Editing a minibinder against the methyltransferase RsmD

The target is RsmD from Bacillaceae, an enzyme that methylates guanine 966 of 16S ribosomal RNA; the sequence used may be just one domain of it.

Target sequence: MRIISGEFKGRQLKAVPGMNTRPTSDKVREAFFHGTGPYFEGGLFLDLFGGSGAVGLEALSRGFERAVFVERNGKAFAVLKENVNKTGAGDRAELYRSEAGRALKAAVGRELVFDMIYMDPPYDDDSYEEKISYIADNGLLHSDGLLAAEHRNDKQLPEEISGLKLLRRMDYGSTALTLYQH

The starting minibinder, 65 residues long: RPLYLQAAGGNPEEAEMNARLNLRFIRRALERKGTPYTAENARRWAERKGMDPLLLRVVDEVFAA

Predicted structure:
């Protein structure tokens, strides 16, 4: 997989071995960033289920100032670190080997406010509403910010979660993105 | 450069929604720099991003109201 556009365009990213069964494709990443940007001038990005880091690194490549990456799996985290180094994004990336819920709690304690949050939990994770509710209730998403949830196309997320409203849903075969904003 | 209309596959309502969303990120960028959110500053920012005609129109519409 590779960075599609921006400062890091064309740089190759290592895939996570055995964990890459249904990765966000270049097509899904392109559609998301093309429709929400395509470029940005600063801002804080959260890649809550970082994996290889492809989404958060694309955000940095397209102009986000900093990105926070959360990944609990040790092998995936090692790949994430390698990809951050390969792009030269090290001084703009905060990497946390942590479960997503703990990372969100720590972010609240740091008083972090994200301009964009992307979440792509494992397929069997059913805690979307819980995590999105926590994000909204604890001020982790800026009032002008955007939350994107990547999920299977057979799942329908609610029209509203803790005051965040569904902006739109985009379908890409078996994968869908649901966007929320205040 | 009609980035928003092209990204929306020619759908003008979707293109406008995307441009308005990006204007919110421009507001945040100006705020982070301590620069006032005014028509002049937002337009100057949009011009540096390649003069997308829809984004420029959205800036003018938002600040004319």
């Amino acid at each position: 997989m590779r960075i599609i556009s921006g400062e890091f365009k064309g740089r190759q990213l290592k895939a996570v071995p055995g964990m890459n069964t249904r990765p966000t494709s270049d097509k899904v990443r392109e559609a998301f960033f093309h429709g929400t940007g395509p470029y940005f001038e600063g801002g804080l990005f959260l890649d809550l289920f970082g994996g290889s880091g492809a989404v958060g690194l694309e955000a940095l490549s397209r102009g986000f100032e900093r990105a926070v990456f959360v990944e609990r799996n040790g092998k995936a985290f090692a790949v994430l670190k390698e990809n951050v180094n390969k792009t030269g994004a090290g001084d703009r990336a905060e990497l946390y080997r942590s479960e997503a819920g703990r990372a969100l709690k720590a972010a609240v304690g740091r008083e972090l406010v994200f301009d964009m949050i992307y979440m792509d939990p494992p397929y069997d994770d059913d805690s979307y509403e819980e995590k999105i509710s926590y994000i909204a209730d604890n001020g982790l998403l800026h009032s002008d910010g955007l939350l994107a949830a990547e999920h299977r196309n057979d799942k329908q997320l609610p029209e509203e979660i803790s005051g965040l409203k569904l902006l739109r849903r985009m379908d890409y075969g078996s994968t869908a993105l649901t966007l929320y904003q205040h | 450069r009609p980035l928003y209309l092209q990204a929306a596959g020619g759908n003008p309502e979707e293109a406008e929604m995307n441009a308005r969303l990006n204007l919110r990120f421009i507001r945040r960028a100006l705020e982070r720099k301590g620069t006032p959110y005014t028509a002049e500053n937002a337009r100057r920012w949009a011009e540096r991003k390649g003069m997308d005609p829809l984004l420029l129109r959205v800036v003018d519409e938002v600040f004319a109201a």

The target's site runs from helical His34, Gly35 and Thr36 into a loop spanning Gly37 to Gly43. Other loops supply Asp115, His142 and Asp144, and strands add Met116, Leu146, Leu167, Arg168 and Gln181. The binder faces this surface mainly with helix 2, flanked by helices 1 and 3. All structures and binding outcomes here are computed from models of the complex, not measured. Each design is built on the running best and compared with it.

Q: What does p.Asn18Gln, in helix 2, do to the starting design?

A: It is predicted to bind better and becomes the running best. Asn18 lies against target Gly35 and hydrogen-bonds to Arg168; glutamine rests on both without that bond. Its extra length may fit the gap better. Elsewhere, binder Met51 meets target Pro38, and binder Lys49 loses its salt bridge to Glu41.

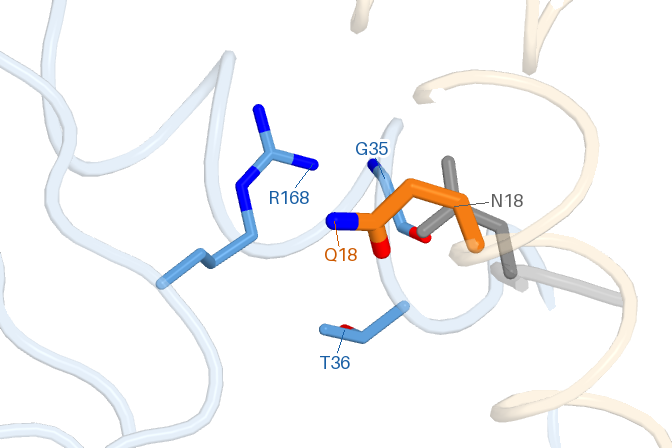
The p.Asn18Gln edit near target Gly35, Thr36 and Arg168, with the old side chain gray, the new one orange and target residues blue. In every panel, a dashed line is a polar contact in that particular model; the text goes by what most predictions agree on, which may be fewer bonds.

Q: How does p.Lys33Glu in helix 2 fare alongside p.Met51Ala in a loop?

A: Predicted affinity is far lower, and the model cannot place the binder reliably. Lys33 had paired with target Glu41, which glutamate would repel. Met51 had covered target Pro38, which alanine may be too short to reach. Either edit could be responsible.

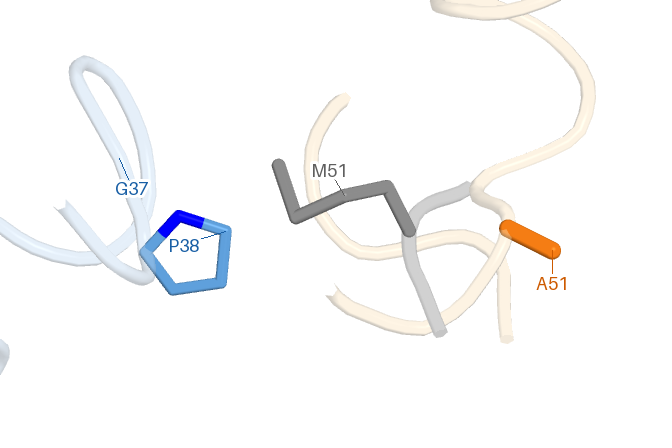
The p.Met51Ala edit laid onto the earlier pose, beside target Gly37 and Pro38.

Q: What about p.Ala7Ser in helix 1 with p.Met17Glu in helix 2?

A: This design comes out ahead in the prediction, and both edits are carried forward. Serine keeps alanine's contact with target His34. Methionine had lain against target Leu167 and Arg168, whereas glutamate only grazes Arg168, though their charges are complementary. Binder Leu3 leaves Pro38, and binder Arg24 loses its salt bridge to Asp144. These contacts do not explain the gain, and neither edit can be credited alone.

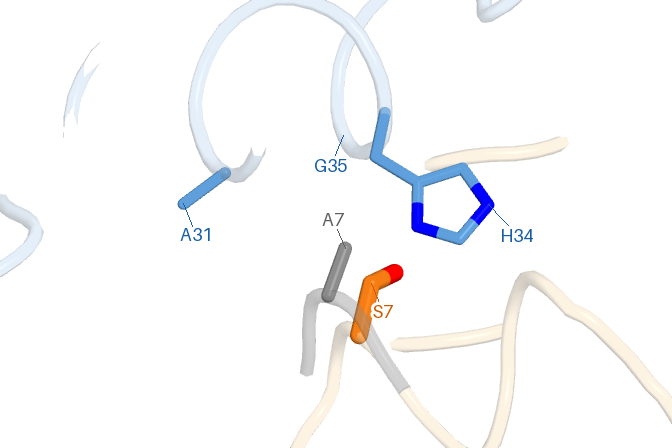
The p.Ala7Ser edit beside target Ala31, His34 and Gly35.

Q: Can helix 2 take p.Arg28His?

A: The edit is predicted to destabilize the complex severely, leaving no dependable pose. Arg28 forms a salt bridge with target Asp115, hydrogen-bonds to His142 and lies against His142 and Asp144. Histidine, shorter and mostly neutral, probably cannot span this acidic patch.

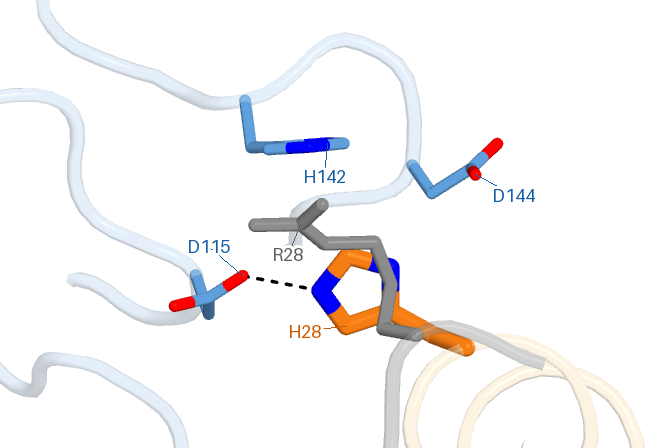
The p.Arg28His edit with target Asp115, His142 and Asp144.

Q: What happens with p.Arg24Glu, one helical turn earlier?

A: The design is predicted to bind far worse, and its position on the target becomes uncertain. Arg24 rests on target Asp144 and hydrogen-bonds to its backbone and to Gln181. Glutamate lacks arginine's hydrogen-bond donors and would bring negative charge next to an aspartate.

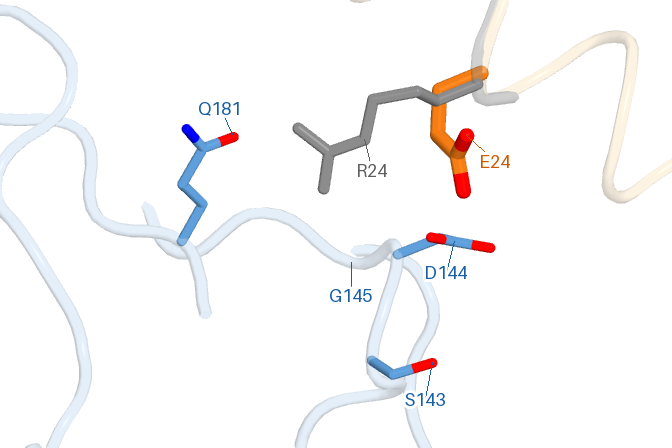
The p.Arg24Glu edit laid onto the earlier pose, near target Asp144 and Gln181.

Q: And p.Arg32His, farther along helix 2?

A: It comes out far behind in the prediction, with no trustworthy placement. Arg32 hydrogen-bonds to the backbone of target Glu41 and Gly42 while forming a salt bridge with Asp115. Histidine likely lacks the reach and charge to link those loops.

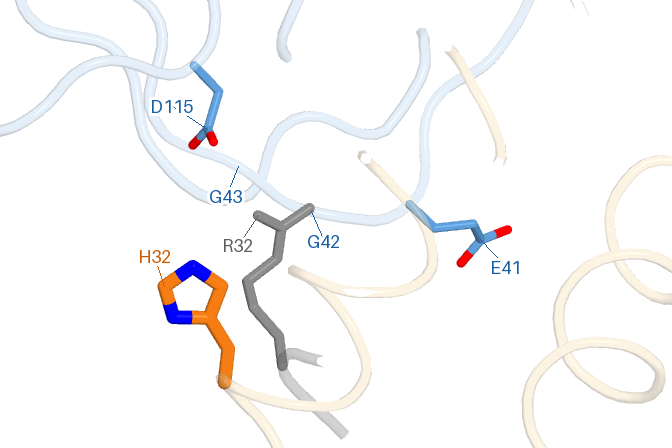
The p.Arg32His edit with target Glu41, Gly42 and Asp115.

Q: How do p.Arg28Lys and p.Arg32Lys behave together?

A: Predicted affinity is much lower, and no clear pose emerges. Lysine preserves the charge facing target Asp115, but lacks arginine's flat guanidinium group, which can bond in several directions, here also to His142 and the Glu41 to Gly42 backbone. Charge alone seems insufficient at one or both positions.

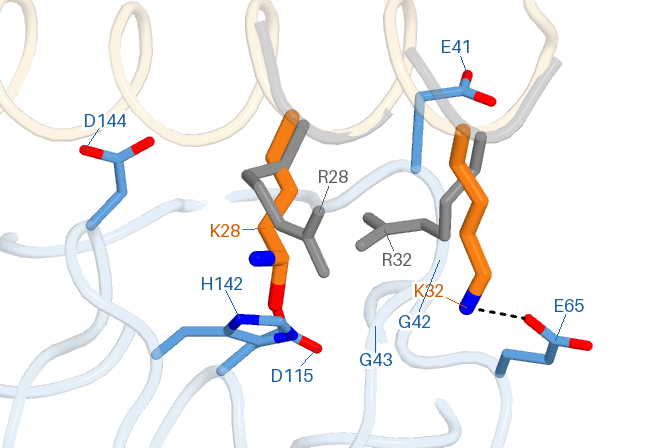
The p.Arg28Lys and p.Arg32Lys edits among target Glu41, Gly42, Asp115, His142 and Asp144.

Q: What follows from p.Arg27Lys with p.Arg28Gln, neighbors in helix 2?

A: The pair is predicted to destabilize the complex greatly, and the docking is unreliable. Lysine could in principle keep Arg27's salt bridge to target Asp144, but neutral glutamine cannot keep Arg28's to Asp115. Given the earlier designs, position 28 is the likelier cause, though it is not isolated here.

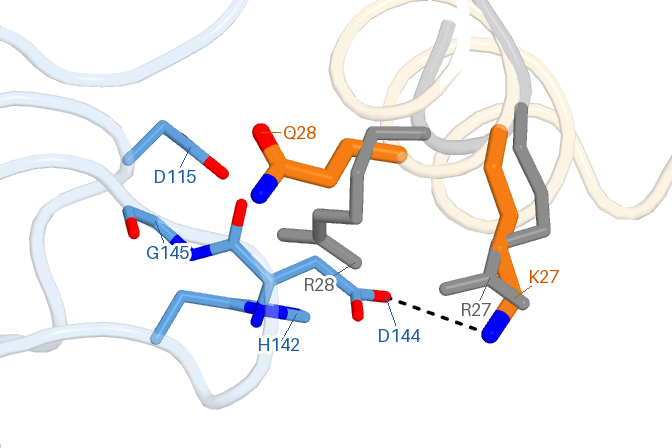
The p.Arg27Lys and p.Arg28Gln edits near target Asp115, His142 and Asp144.

Q: What is the effect of p.Val58Leu, in helix 4?

A: This design is predicted to bind much worse and finds no convincing pose. Val58 has no regular contact with the target, so the interface offers no explanation. The larger leucine might disturb the binder's own packing.

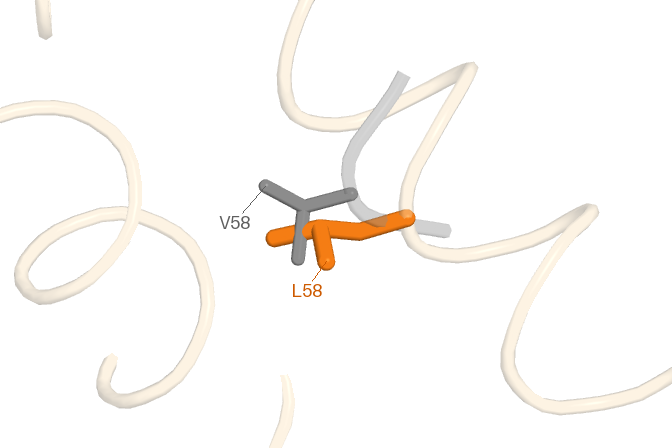
The p.Val58Leu edit, with no target residue close enough to draw.

Q: How does p.Arg24Met in helix 2 combine with p.Arg48Thr in helix 3?

A: The design falls far behind in the prediction, its binding mode unresolved. Methionine cannot make Arg24's hydrogen bonds to target Asp144 and Gln181, and threonine cannot make Arg48's salt bridge to Glu41. Either loss may matter, although both replacements tried at 24 remove the same donors.

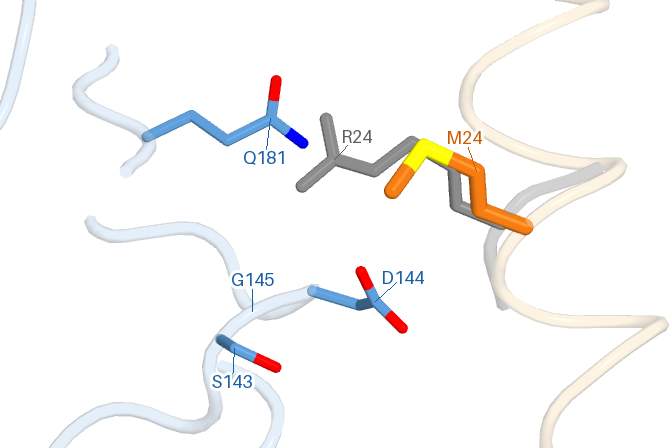
The p.Arg24Met edit near target Asp144 and Gln181.

Q: What does p.Asn22Ser do in helix 2?

A: Predicted affinity is far higher, making this the running best. Asparagine both presses on target Gly37 and hydrogen-bonds to its backbone; serine keeps just the bond. The smaller side chain may let the helix settle more comfortably against the loop. Binder Trp45 and Lys49 now contact target Tyr39. The gain comes despite binder Met51 leaving Pro38 and binder Glu31 approaching the like-charged Asp144.

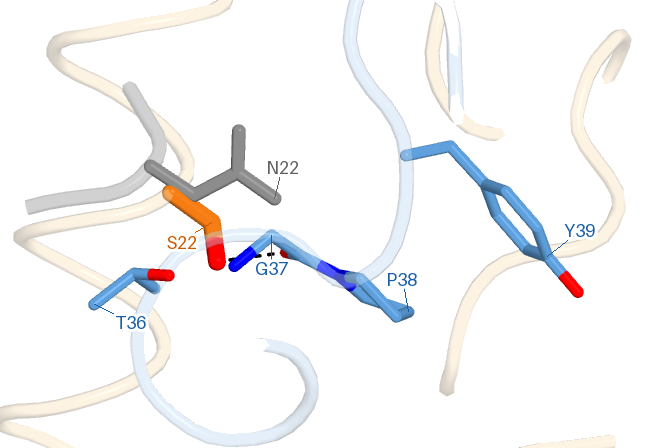
The p.Asn22Ser edit with target Thr36, Gly37, Pro38 and Tyr39.

Q: What about p.Ala8Glu in helix 1 with p.Tyr37Phe in a binder loop?

A: Together they are predicted to bind far worse. Neither position holds a contact with the target before or after. Binder Leu21 gains target Leu167, but binder Pro2 and Ser7 leave His34, and Tyr4 loses its hydrogen bond to the Gly37 backbone. One or both edits may indirectly shift the binder's N-terminal segment.

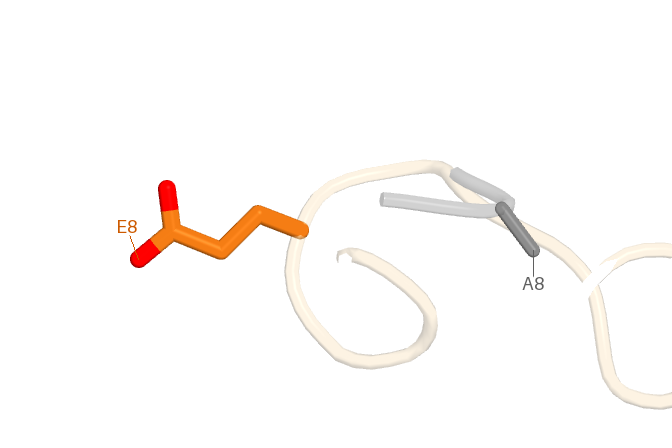
The p.Ala8Glu edit, with the old binder laid onto the new pose and no target residue close enough to draw.

Q: How does helix 2 respond to p.Leu21Phe?

A: The edit is predicted to destabilize the complex markedly. Leucine sits on target Thr36, while phenylalanine lies on Leu146 and Leu167. That hydrophobic match brings new contacts elsewhere too, but binder Arg24 loses its hold on Asp144 and Pro2 leaves His34. The bulky ring plausibly pushes the binder out of position.

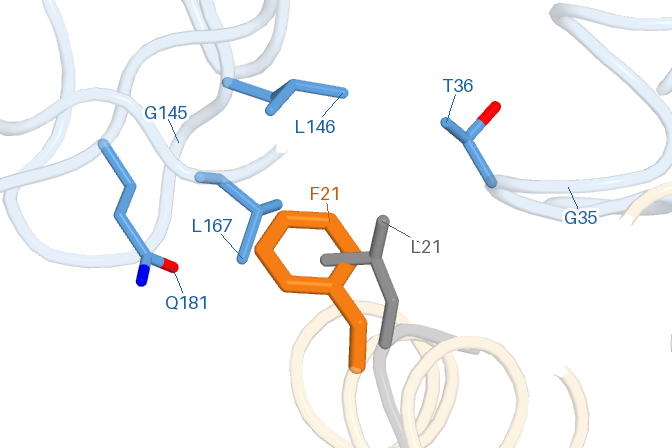
The p.Leu21Phe edit near target Thr36, Leu146 and Leu167.

Q: What comes of p.Pro2Phe in the N-terminal loop with p.Arg27Asn in helix 2?

A: Predicted affinity is lower. Pro2 had nestled against target His34 and Pro38, and Arg27 had formed a salt bridge with Asp144. Neither replacement keeps a lasting contact, and binder Met51's return to Pro38 apparently does not compensate. The two losses cannot be weighed separately.

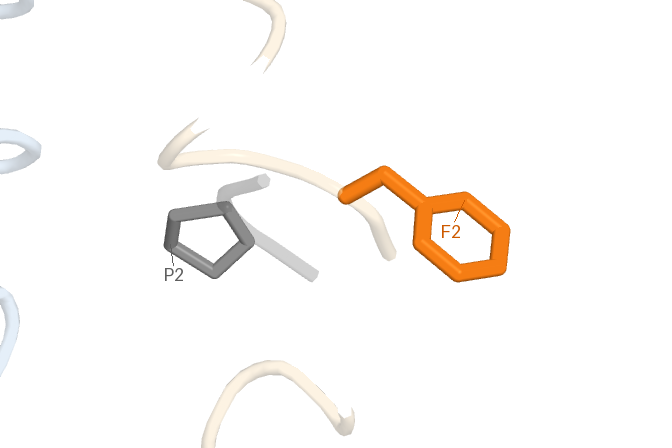
The p.Pro2Phe edit, with the old binder laid onto the new pose and no target residue within drawing range.

Q: How does p.Ala8Glu fare when paired with p.Glu13Phe in helix 2?

A: The design comes out far behind in the prediction. Position 8 remains off the interface. Glu13 was also free of the target, but phenylalanine reaches Gly35, Met170 and Leu179. Despite other gains, the binder loses Pro2's contact with His34, Tyr4's bond to Gly37 and Arg27's bridge to Asp144. Both designs carrying Glu8 lose these Pro2 and Tyr4 contacts, which casts suspicion on it, but it is never tested alone.

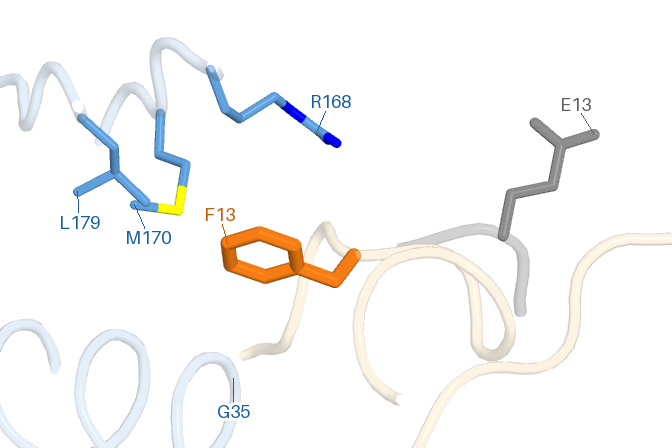
The p.Glu13Phe edit near target Gly35, Met170 and Leu179, with the old binder laid onto the new pose.

Q: What does p.Gly9Leu do in the loop after helix 1?

A: It is predicted to bind much worse. Neither residue stays in contact with the target. Binder Leu3 and Tyr4 replace Pro2 and Ser7 on His34, Leu21 gains Leu167, and Tyr4 loses its bond to Gly37. Glycine may permit a turn that leucine cannot, thereby positioning helix 1.

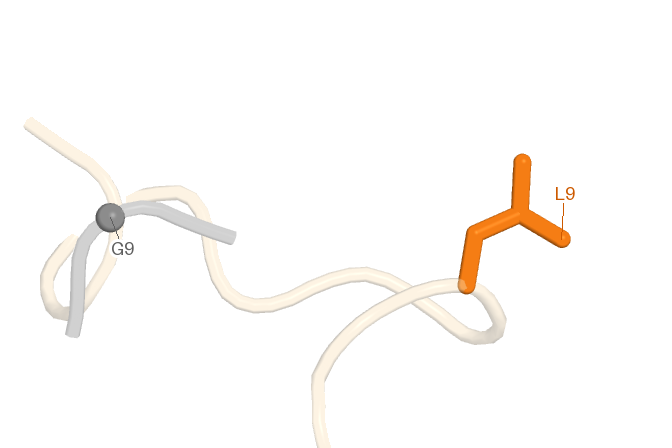
The p.Gly9Leu edit, with the old binder laid onto the new pose and no target residue near enough to show.

The best design overall carries p.Ala7Ser, p.Met17Glu, p.Asn18Gln and p.Asn22Ser. It is predicted to bind far better than the start, with a confidently modelled interface.

Its sequence: RPLYLQSAGGNPEEAEEQARLSLRFIRRALERKGTPYTAENARRWAERKGMDPLLLRVVDEVFAA

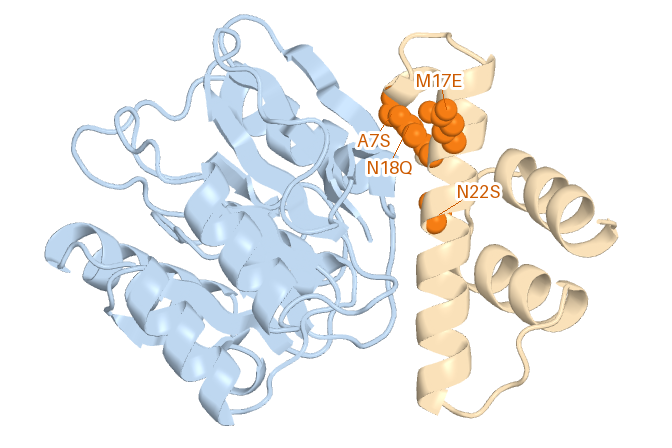
The whole final complex, with the target pale blue, the binder pale orange and side chains that differ from the start as orange spheres.

Against this target, the predictions favor arginine at binder positions 24, 28 and 32, combining positive charge with hydrogen bonds around target Asp115, His142, Asp144, Gln181 and the Glu41 backbone. Binder Arg27, Lys33 and Arg48 add salt bridges to Asp144 or Glu41, though none is tested alone. Near target Gly35 to Gly37, the predictions favor glutamine at 18, leucine over phenylalanine at 21, and a small hydrogen-bonding serine at 22. Binder Phe25 and Trp45 provide aromatic packing around target Phe40, while Pro2, Tyr4 and Ser7 hold His34, Gly37 and Pro38.

The predictions disfavor shortening, neutralizing or reversing the charge of the central arginines, and adding hydrophobic contacts at the cost of existing polar ones. They also argue against bulkier residues at binder Gly9 and Val58, which seem to matter without touching the target.